# Reshaping an antibody interface on an ANTAR domain-containing protein

The surface this antibody Fv covers is a helix bearing charged and hydrophobic side chains, together with nearby strands and loops. It belongs to an ANTAR domain-containing protein from Bullifex.

Target sequence: MERILIVSASEKSAKNLECLISKVASPSSCTLLTSAANARRALFDEYYDYLVVNSPLLDDSAMELCLMAASNTEIGVLLFVKEEFFDQTISECSESGIAVISKPIIMPVLSQSFSLLKSVRGKITKLKRENAKLQTKLDEVKLISQAKCLLIEKKGCSESEAHHLIERRAMNARISAKEAAGQIIRIYSD

Starting Fv: VH: QVQLQESGGDLVKPGGSLRLSCAASGFTFSDNWMNWVRQAPGKGLEWLSSINHDGSTINYADSVKGRFTISRDNAKNSLYLQMNSLRAEDTAVYYCARDPPLYTFDDGLDYWGQGTLVTVSS VL: QSALTQPPSASGSPGQSVTISCTGTSSDVGRLNLVSWYQQHPGKAPKLMIYEVRFRASGVPDRFSGSKSGNTASLTVSGLQAEDEADYFCSSLDKSDKTVFGGGTKLTVL

The predicted pose of the binder on its target:
């Protein structure tokens, strides 16, 4: 169940692309836009699983739009180009994570491209989740270290003694070490 | 070989009705938008209507909106134009023309029929 | 009514080049790179020559070329031959994505 943003130079070509995409994917919604400016606003305002751009757009803005969207680690980006521009486009999209597909569209290639993007998005989502967990743990360590420093400074205890005070407070109040450290910071700060 | 053949052109009186047909062969008809374009004697081309591959999207020129109805039957590889409330200015050769297949993303009317003459006169 | 302006006629001698203009507005020719050119011989159906401003349709000789600057598209026929004598029509999409044609240019090969 995917939300797809489709961008093409005309409403007709955007609708044609919607038709082809619907044959290889089962989107819950397709939003059709005809300018990079409207696409940028839509990406800012709404969540999408995929961005699909049929180049060229007016002012040759398709590449810039795709590169901007690809900096968002969760969105899958497909860029369609005329065959004669494929090699150049692949070179310009190196390491960006944009799937470049040449026109005329070959339906098995389109299907395989979506399958690969879905797999890549799944991996990125997992890595993003793991990173968020690590950041939460880092914030906990920082908070506990801050509480230890305040206890050492204000009560004249050793680091080991400060560590035990935080753990005992967490245990006695049936709260996390992070919460206990936060209480200590509030108590001993200005 | 891509072929388009119009039929149904005739002499009709003002206010009358006429139905044009276009038989398609040599390509997968359901992969293409189809169009009707007319040309009055000695005049230029006027686009009238388009219909997408499955009939879900239809466009009309303002000059014919409300009077003409485009339709298609993909099982019969056929395109139709129902013309009602005909006027003298509707006298023209009527062409069917296709867009390239959806998967090419090319534009332009790449194949045309030979046309069928419609004459609206008392 | 025609939204696109073409000269009613153009001429050139065999082997020369002729350019036919197609002038629209920022809402059609100037809006998108979706300009097509059609050739029509007397009594025949139109034939697509150029699409998307500059790409030749299948089977069209490379002496036919297209370009666009601002609101004006151009068809250039180089190395004129007798069979190039025909009517030429440009087309574009208007602001509502409906097809519009130019009034046509009769090209005469002298």
């Amino acid at each position: 169940m995917e939300r797809i943003l489709i961008v093409s130079a005309s409403e007709k070509s955007a609708k044609n692309l919607e038709c082809l995409i619907s044959k290889v994917a089962s989107p819950s919604s397709c939003t059709l836009l005809t300018s990079a400016a409207n696409a940028r606003r839509a990406l800012f305002d709404e969540y999408y699983d995929y961005l699909v751009v049929n180049s060229p757009l007016l002012d040759d803005s398709a590449m810039e739009l795709c590169l901007m969207a690809a900096s968002n680690t969760e969105i899958g980006v497909l860029l369609f180009v005329k065959e004669e521009f494929f090699d150049q486009t692949i070179s310009e999209c190196s390491e960006s994570g944009i799937a470049v597909i040449s026109k005329p569209i070959i339906m098995p290639v389109l299907s395989q491209s979506f399958s690969l993007l879905k797999s890549v998005r799944g991996k990125i989502t997992k890595l993003k989740r793991e990173n968020a967990k690590l950041q939460t743990k880092l914030d906990e360590v920082k908070l506990i270290s801050q509480a230890k420093c305040l206890l050492i400074e204000k009560k004249g205890c050793s680091e080991s003694e400060a560590h035990h005070l935080i753990e005992r407070r967490a245990m006695n109040a049936r709260i996390s070490a992070k919460e206990a450290a936060g209480q200590i910071i509030r108590i001993y700060s200005d | 070989q891509v072929q388009l053949q119009e039929s149904g052109g005739d002499l009709v009186k003002p206010g009358g009705s006429l139905r044009l047909s276009c038989a398609a062969s040599g390509f997968t008809f359901s992969d293409n938008w189809m169009n009707w374009v007319r040309q009055a004697p000695g005049k230029g081309l006027e686009w009238l209507s388009s219909i997408n591959h499955d009939g879900s999207t239809i466009n009309y020129a303002d000059s014919v909106k409300g009077r003409f109805t485009i339709s298609r039957d993909n099982a019969k590889n056929s395109l139709y134009l129902q013309m009602n409330s005909l006027r003298a200015e509707d006298t023209a050769v009527y062409y069917c023309a296709r867009d390239p297949p959806l998967y090419t993303f090319d534009d332009g009317l790449d194949y045309w029929g030979q046309g069928t003459l419609v004459t609206v006169s008392s | 009514q025609s939204a696109l302006t073409q000269p009613p006629s153009a001429s050139g001698s065999p082997g020369q080049s002729v350019t036919i203009s197609c002038t629209g507005t920022s809402s059609d020719v100037g809006r998108l790179n979706l300009v097509s050119w059609y050739q029509q011989h007397p009594g025949k159906a139109p034939k697509l020559m150029i699409y998307e401003v500059r790409f030749r349709a299948s089977g069209v000789p490379d002496r036919f070329s297209g370009s666009k600057s601002g609101n004006t598209a151009s068809l250039t026929v180089s190395g004129l031959q007798a069979e190039d004598e025909a009517d030429y029509f440009c087309s574009s999409l208007d602001k509502s994505d409906k097809t519009v044609f130019g009034g046509g240019t009769k090209l005469t090969v002298l």

Nothing here is measured in a lab: structures and outcomes are both computer predictions. H: and L: mark the antibody's heavy and light chains, each numbered sequentially, and unprefixed residues are the target's. Each mutant is built on, and compared with, the best design so far, called the reference.

## 1. H:Y103G and L:F55L

With H:Y103G and L:F55L, predicted binding is weaker. In CDR-H3, glycine keeps the backbone hydrogen bond to Ile105 but lacks the ring that rests against Pro104 and Ile105. In CDR-L2, leucine gives up the contact with Lys82, whose salt bridge to H:Asp106 also disappears. Either missing ring could be responsible.

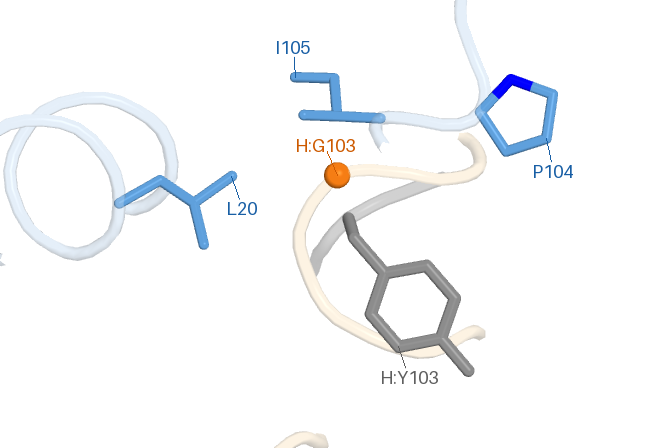
H:Y103G beside Pro104 and Ile105, with the old side chain gray, the new residue orange and the target's residues blue. Dashes in these pictures mark polar contacts in a single prediction; the discussion ignores those that don't recur across predictions.

## 2. H:L102G and H:T104V

Combining H:L102G and H:T104V gives a large predicted loss. In the reference, these CDR-H3 positions lie against Asn16 and Pro104, respectively. The mutant cannot be placed reliably on the target, so its contacts are unknown. Glycine may loosen the loop, or valine may disturb its shape.

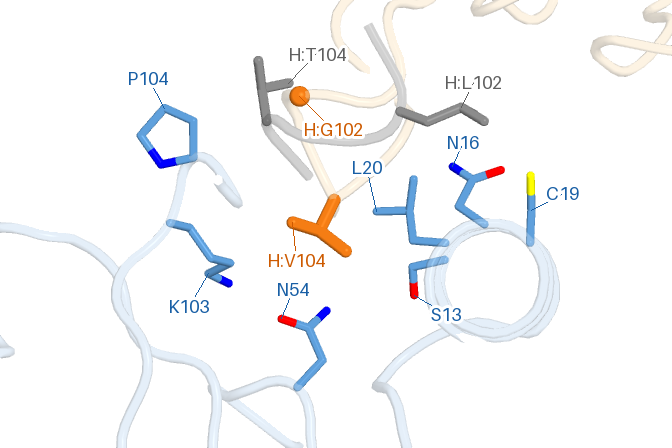
H:L102G and H:T104V, overlaid on the reference pose, near Asn16 and Pro104.

## 3. H:W33S and L:L32M

The mutant carrying H:W33S and L:L32M is predicted to bind far worse. In the reference, H:Trp33 of CDR-H1 leans on Lys12 and hydrogen-bonds to Asn16, while L:Leu32 of CDR-L1 meets Ala9 and Ser10. The mutant's placement is uncertain, leaving loss of the large indole ring a plausible but unproven cause.

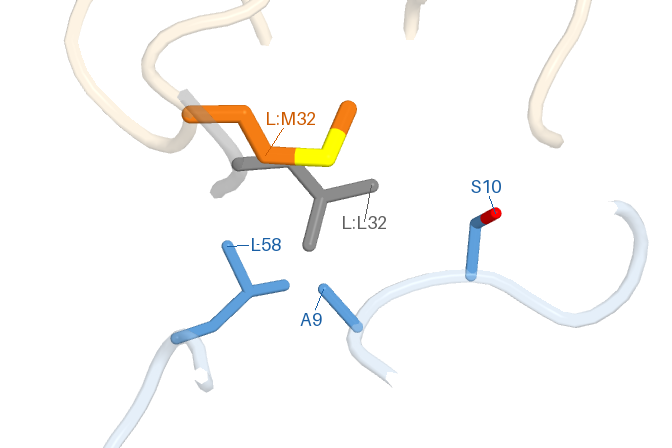
L:L32M near Ala9, Ser10 and Leu58.

## 4. H:Y103F and L:Y51H

After H:Y103F and L:Y51H, the design ranks lower. Phenylalanine preserves the contacts with Pro104 and Ile105, and the framework histidine loses only a glancing touch on Lys82. These contacts do not readily explain the drop.

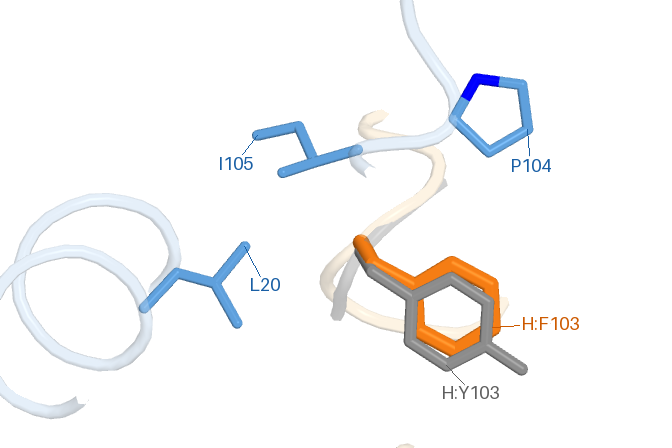
H:Y103F beside Leu20, Pro104 and Ile105.

## 5. H:D107E and L:R31N

H:D107E with L:R31N brings a predicted gain, and this mutant becomes the reference. In CDR-H3, H:Asp107 hardly reaches Lys12, whereas glutamate, one methylene longer, forms a salt bridge with it. L:Asn31 only brushes Leu58, as the arginine does.

Elsewhere, L:Asn33 settles against Leu58, and L:Asp97 gains packing with Glu11 and a hydrogen bond to the Lys12 backbone. The salt bridge is an appealing explanation, but neither mutation is tested alone.

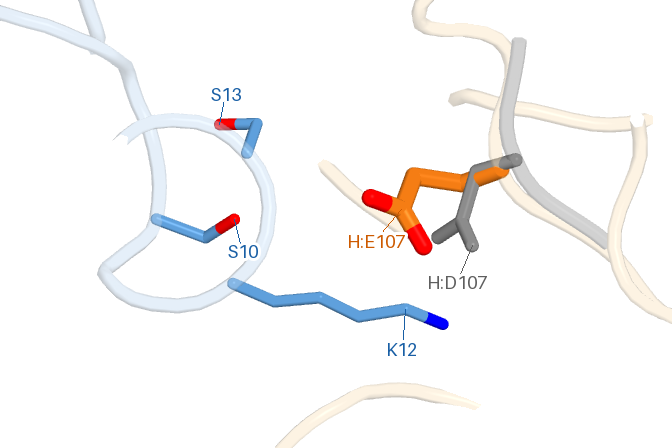
H:D107E near Ser10, Lys12 and Ser13.

## 6. H:D99Y and L:D97R

Introducing H:D99Y and L:D97R makes predicted binding much weaker. In CDR-H3, tyrosine still touches Lys12 but cannot replace the aspartate's salt bridge. In CDR-L3, arginine loses hold of Glu11 and Lys12, although its charge might seem to suit Glu11. Removing acids around Lys12 probably outweighs the new CDR-H3 contacts with Cys19 and Leu20.

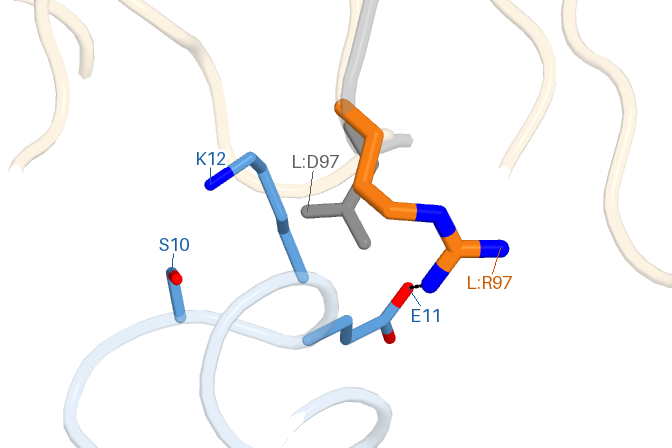
L:D97R near Ser10, Glu11 and Lys12.

## 7. H:L102I and L:S96G

With H:L102I and L:S96G, the Fv is predicted to bind more tightly, so both are carried forward. Isoleucine keeps the Asn16 contact and also reaches Leu20, suggesting that its branching fits this hydrophobic part of the helix. Glycine only grazes Glu11, though it may help CDR-L3 adjust.

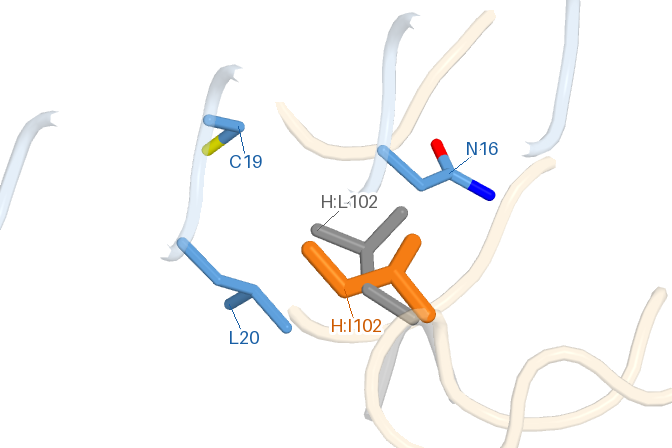
H:L102I beside Asn16, Cys19 and Leu20.

## 8. H:W33L, H:H53W, H:F105L and L:G96H

Together, H:W33L, H:H53W, H:F105L and L:G96H leave predicted binding about the same, and the reference stays. H:Leu33 keeps Lys12 but lets go of Asn16, which H:Trp53 in CDR-H2 now touches along with Cys19. H:Leu105 retains most of the phenylalanine's contacts, losing Ser13 and Leu20, and L:His96 makes no lasting contact. Gains and losses may cancel.

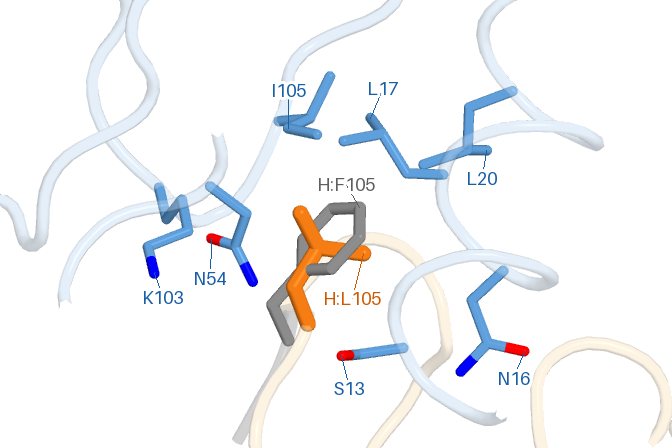
H:F105L among Asn16, Leu17, Leu20, Asn54 and Ile105.

## 9. L:N31K, L:N33D, L:L34E and L:L93K

The charged set L:N31K, L:N33D, L:L34E and L:L93K ranks far lower. In CDR-L1, L:Asp33 stays against Leu58, but L:Lys31 parts from it and L:Glu34 loses Ala9. In CDR-L3, L:Lys93 puts a positive charge near Lys12, and L:Asp97 no longer packs against Glu11 or Lys12. Repulsion and lost nonpolar contact may both contribute.

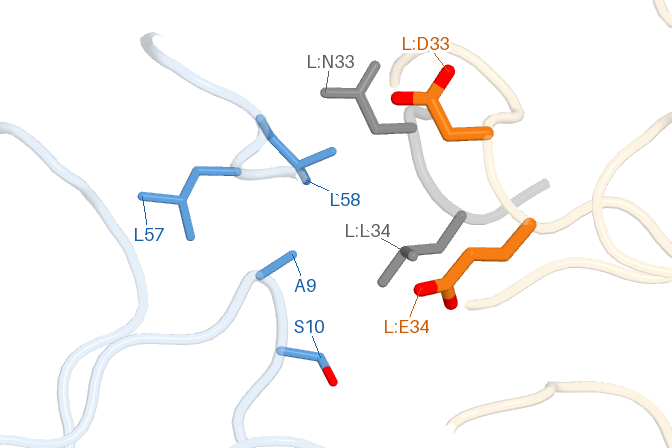
L:N33D and L:L34E near Ala9, Ser10 and Leu58.

## 10. H:W33Y and H:D99W

A large predicted loss follows from H:W33Y and H:D99W. Tyrosine reproduces the tryptophan's contacts, including the hydrogen bond to Asn16. H:Trp99 trades the Lys12 salt bridge for simple packing, while H:His53 loses Cys19 and H:Ile102 loses Leu20. As in mutant 6, a bulky neutral ring replaces H:Asp99, suggesting that its charge or small size matters.

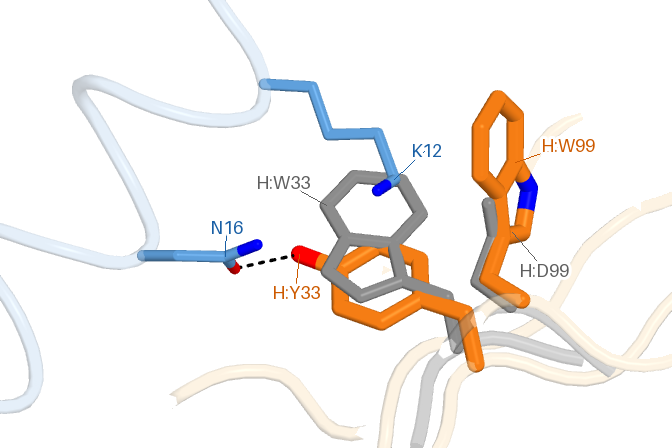
H:W33Y and H:D99W beside Lys12 and Asn16.

## 11. L:N31I and L:D97W

Given L:N31I and L:D97W, the antibody is predicted to bind more weakly. Isoleucine only skims Leu58, against which the reference's asparagine now rests. Tryptophan hydrogen-bonds to Glu11 and removes a like-charge pairing, but sacrifices a salt bridge to Lys15 and the bond to the Lys12 backbone. Those interactions may be worth the aspartate's closeness to Glu11.

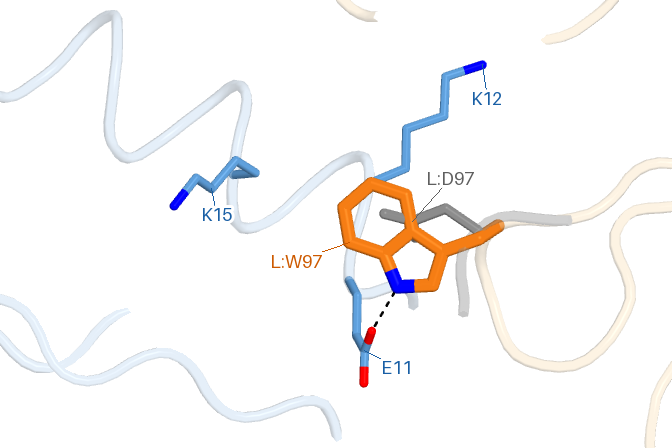
L:D97W near Glu11, Lys12 and Lys15.

## 12. H:Y103F and L:F55R

Pairing H:Y103F with L:F55R leaves the ranking essentially unchanged, and neither is kept. Phenylalanine again preserves the tyrosine's contacts. Arginine stays against Lys82 and adds a salt bridge to Glu84, perhaps offset by repulsion from that lysine. The result hints that L:Y51H is the costly change in mutant 4, though the backgrounds differ.

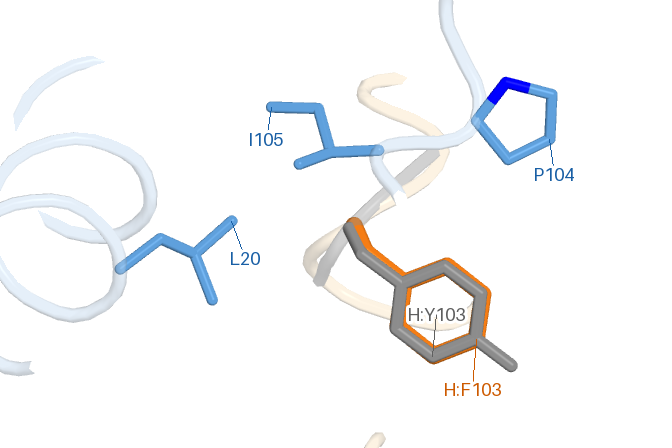
H:Y103F near Leu20, Pro104 and Ile105.

## 13. H:W33E and H:F105V

The H:W33E and H:F105V mutant is predicted to bind worse. H:Glu33 forms a salt bridge with Lys12, but H:Glu107 loses its own. Neither new side chain reaches Asn16, and the small valine also misses Leu20 and Ile105. Thinner packing is a likely cause.

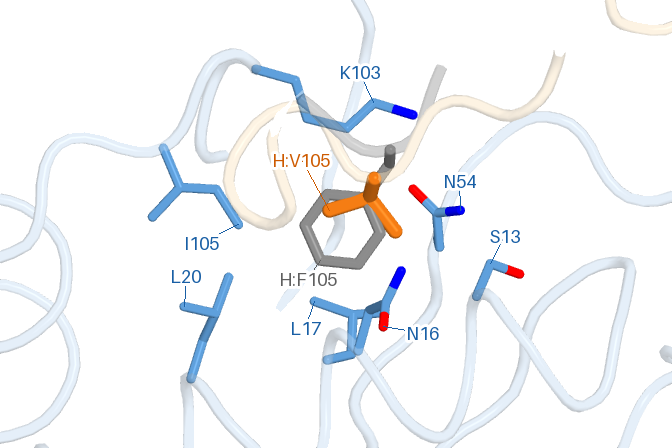
H:F105V among Asn16, Leu17, Leu20 and Ile105.

## 14. H:F105L, L:L32T, L:D94K and L:T99V

With H:F105L, L:L32T, L:D94K and L:T99V, predicted binding is stronger, and all four join the reference. Leucine again gives up Ser13 and Leu20 but, unlike valine, keeps Asn16 and Ile105. L:Thr32 just grazes Leu58, and the two CDR-L3 positions have no stable target contact before or after.

L:Gly96 gains a backbone hydrogen bond to Glu11, while L:Asp97 stops packing there and H:Glu107 loses its Lys12 salt bridge. The contacts do not clearly explain the predicted gain.

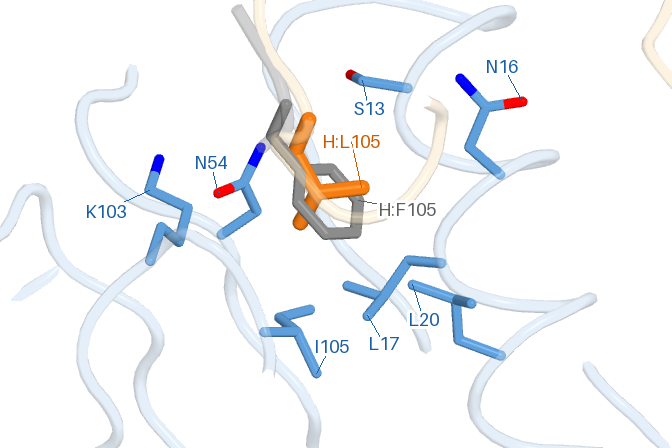
H:F105L among Asn16, Leu17, Asn54, Lys103 and Ile105.

## The resulting design

Mutant 14 is the best overall and ranks far higher than the start. It carries H:L102I, H:F105L, H:D107E, L:R31N, L:L32T, L:D94K, L:S96G and L:T99V.

Final Fv: VH: QVQLQESGGDLVKPGGSLRLSCAASGFTFSDNWMNWVRQAPGKGLEWLSSINHDGSTINYADSVKGRFTISRDNAKNSLYLQMNSLRAEDTAVYYCARDPPIYTLDEGLDYWGQGTLVTVSS VL: QSALTQPPSASGSPGQSVTISCTGTSSDVGNTNLVSWYQQHPGKAPKLMIYEVRFRASGVPDRFSGSKSGNTASLTVSGLQAEDEADYFCSSLKKGDKVVFGGGTKLTVL

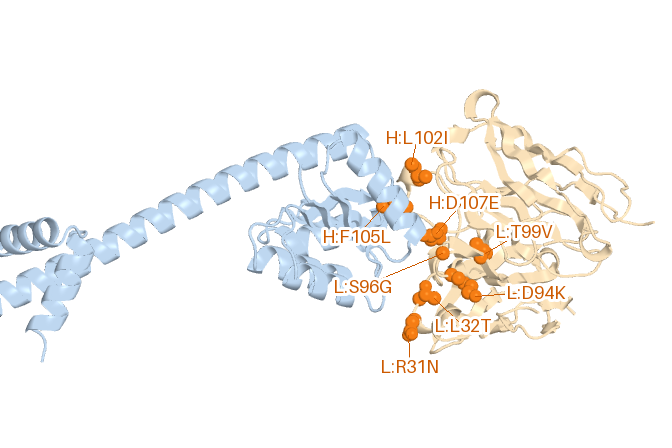
The final complex, with the target pale blue, the antibody pale orange and side chains that differ from the start as orange spheres.

## What this target wants

Because mutations always come in groups here, preferences at single positions are inferences. The predictions favor acids facing the target's lysines: H:Asp99 at Lys12, L:Asp97 at Lys15, and H:Asp106 and L:Glu52 at Lys82. H:Glu107 also fits, ending up hydrogen-bonded to Ser10.

They also favor substantial hydrophobic side chains in CDR-H3: H:Ile102 against Asn16 and Leu20, an aromatic ring at H:103 over Pro104, and leucine or phenylalanine at H:105 between Leu17 and Ile105. Around these, H:Trp33 covers Lys12 and Asn16, L:Leu34 covers Ala9, and L:Phe55 lies along Lys82.

Designs rank lower when they shrink these packing residues to glycine, serine or valine, put a bulky ring at H:99, replace L:Asp97, or add light-chain charges near Ala9 and Lys12.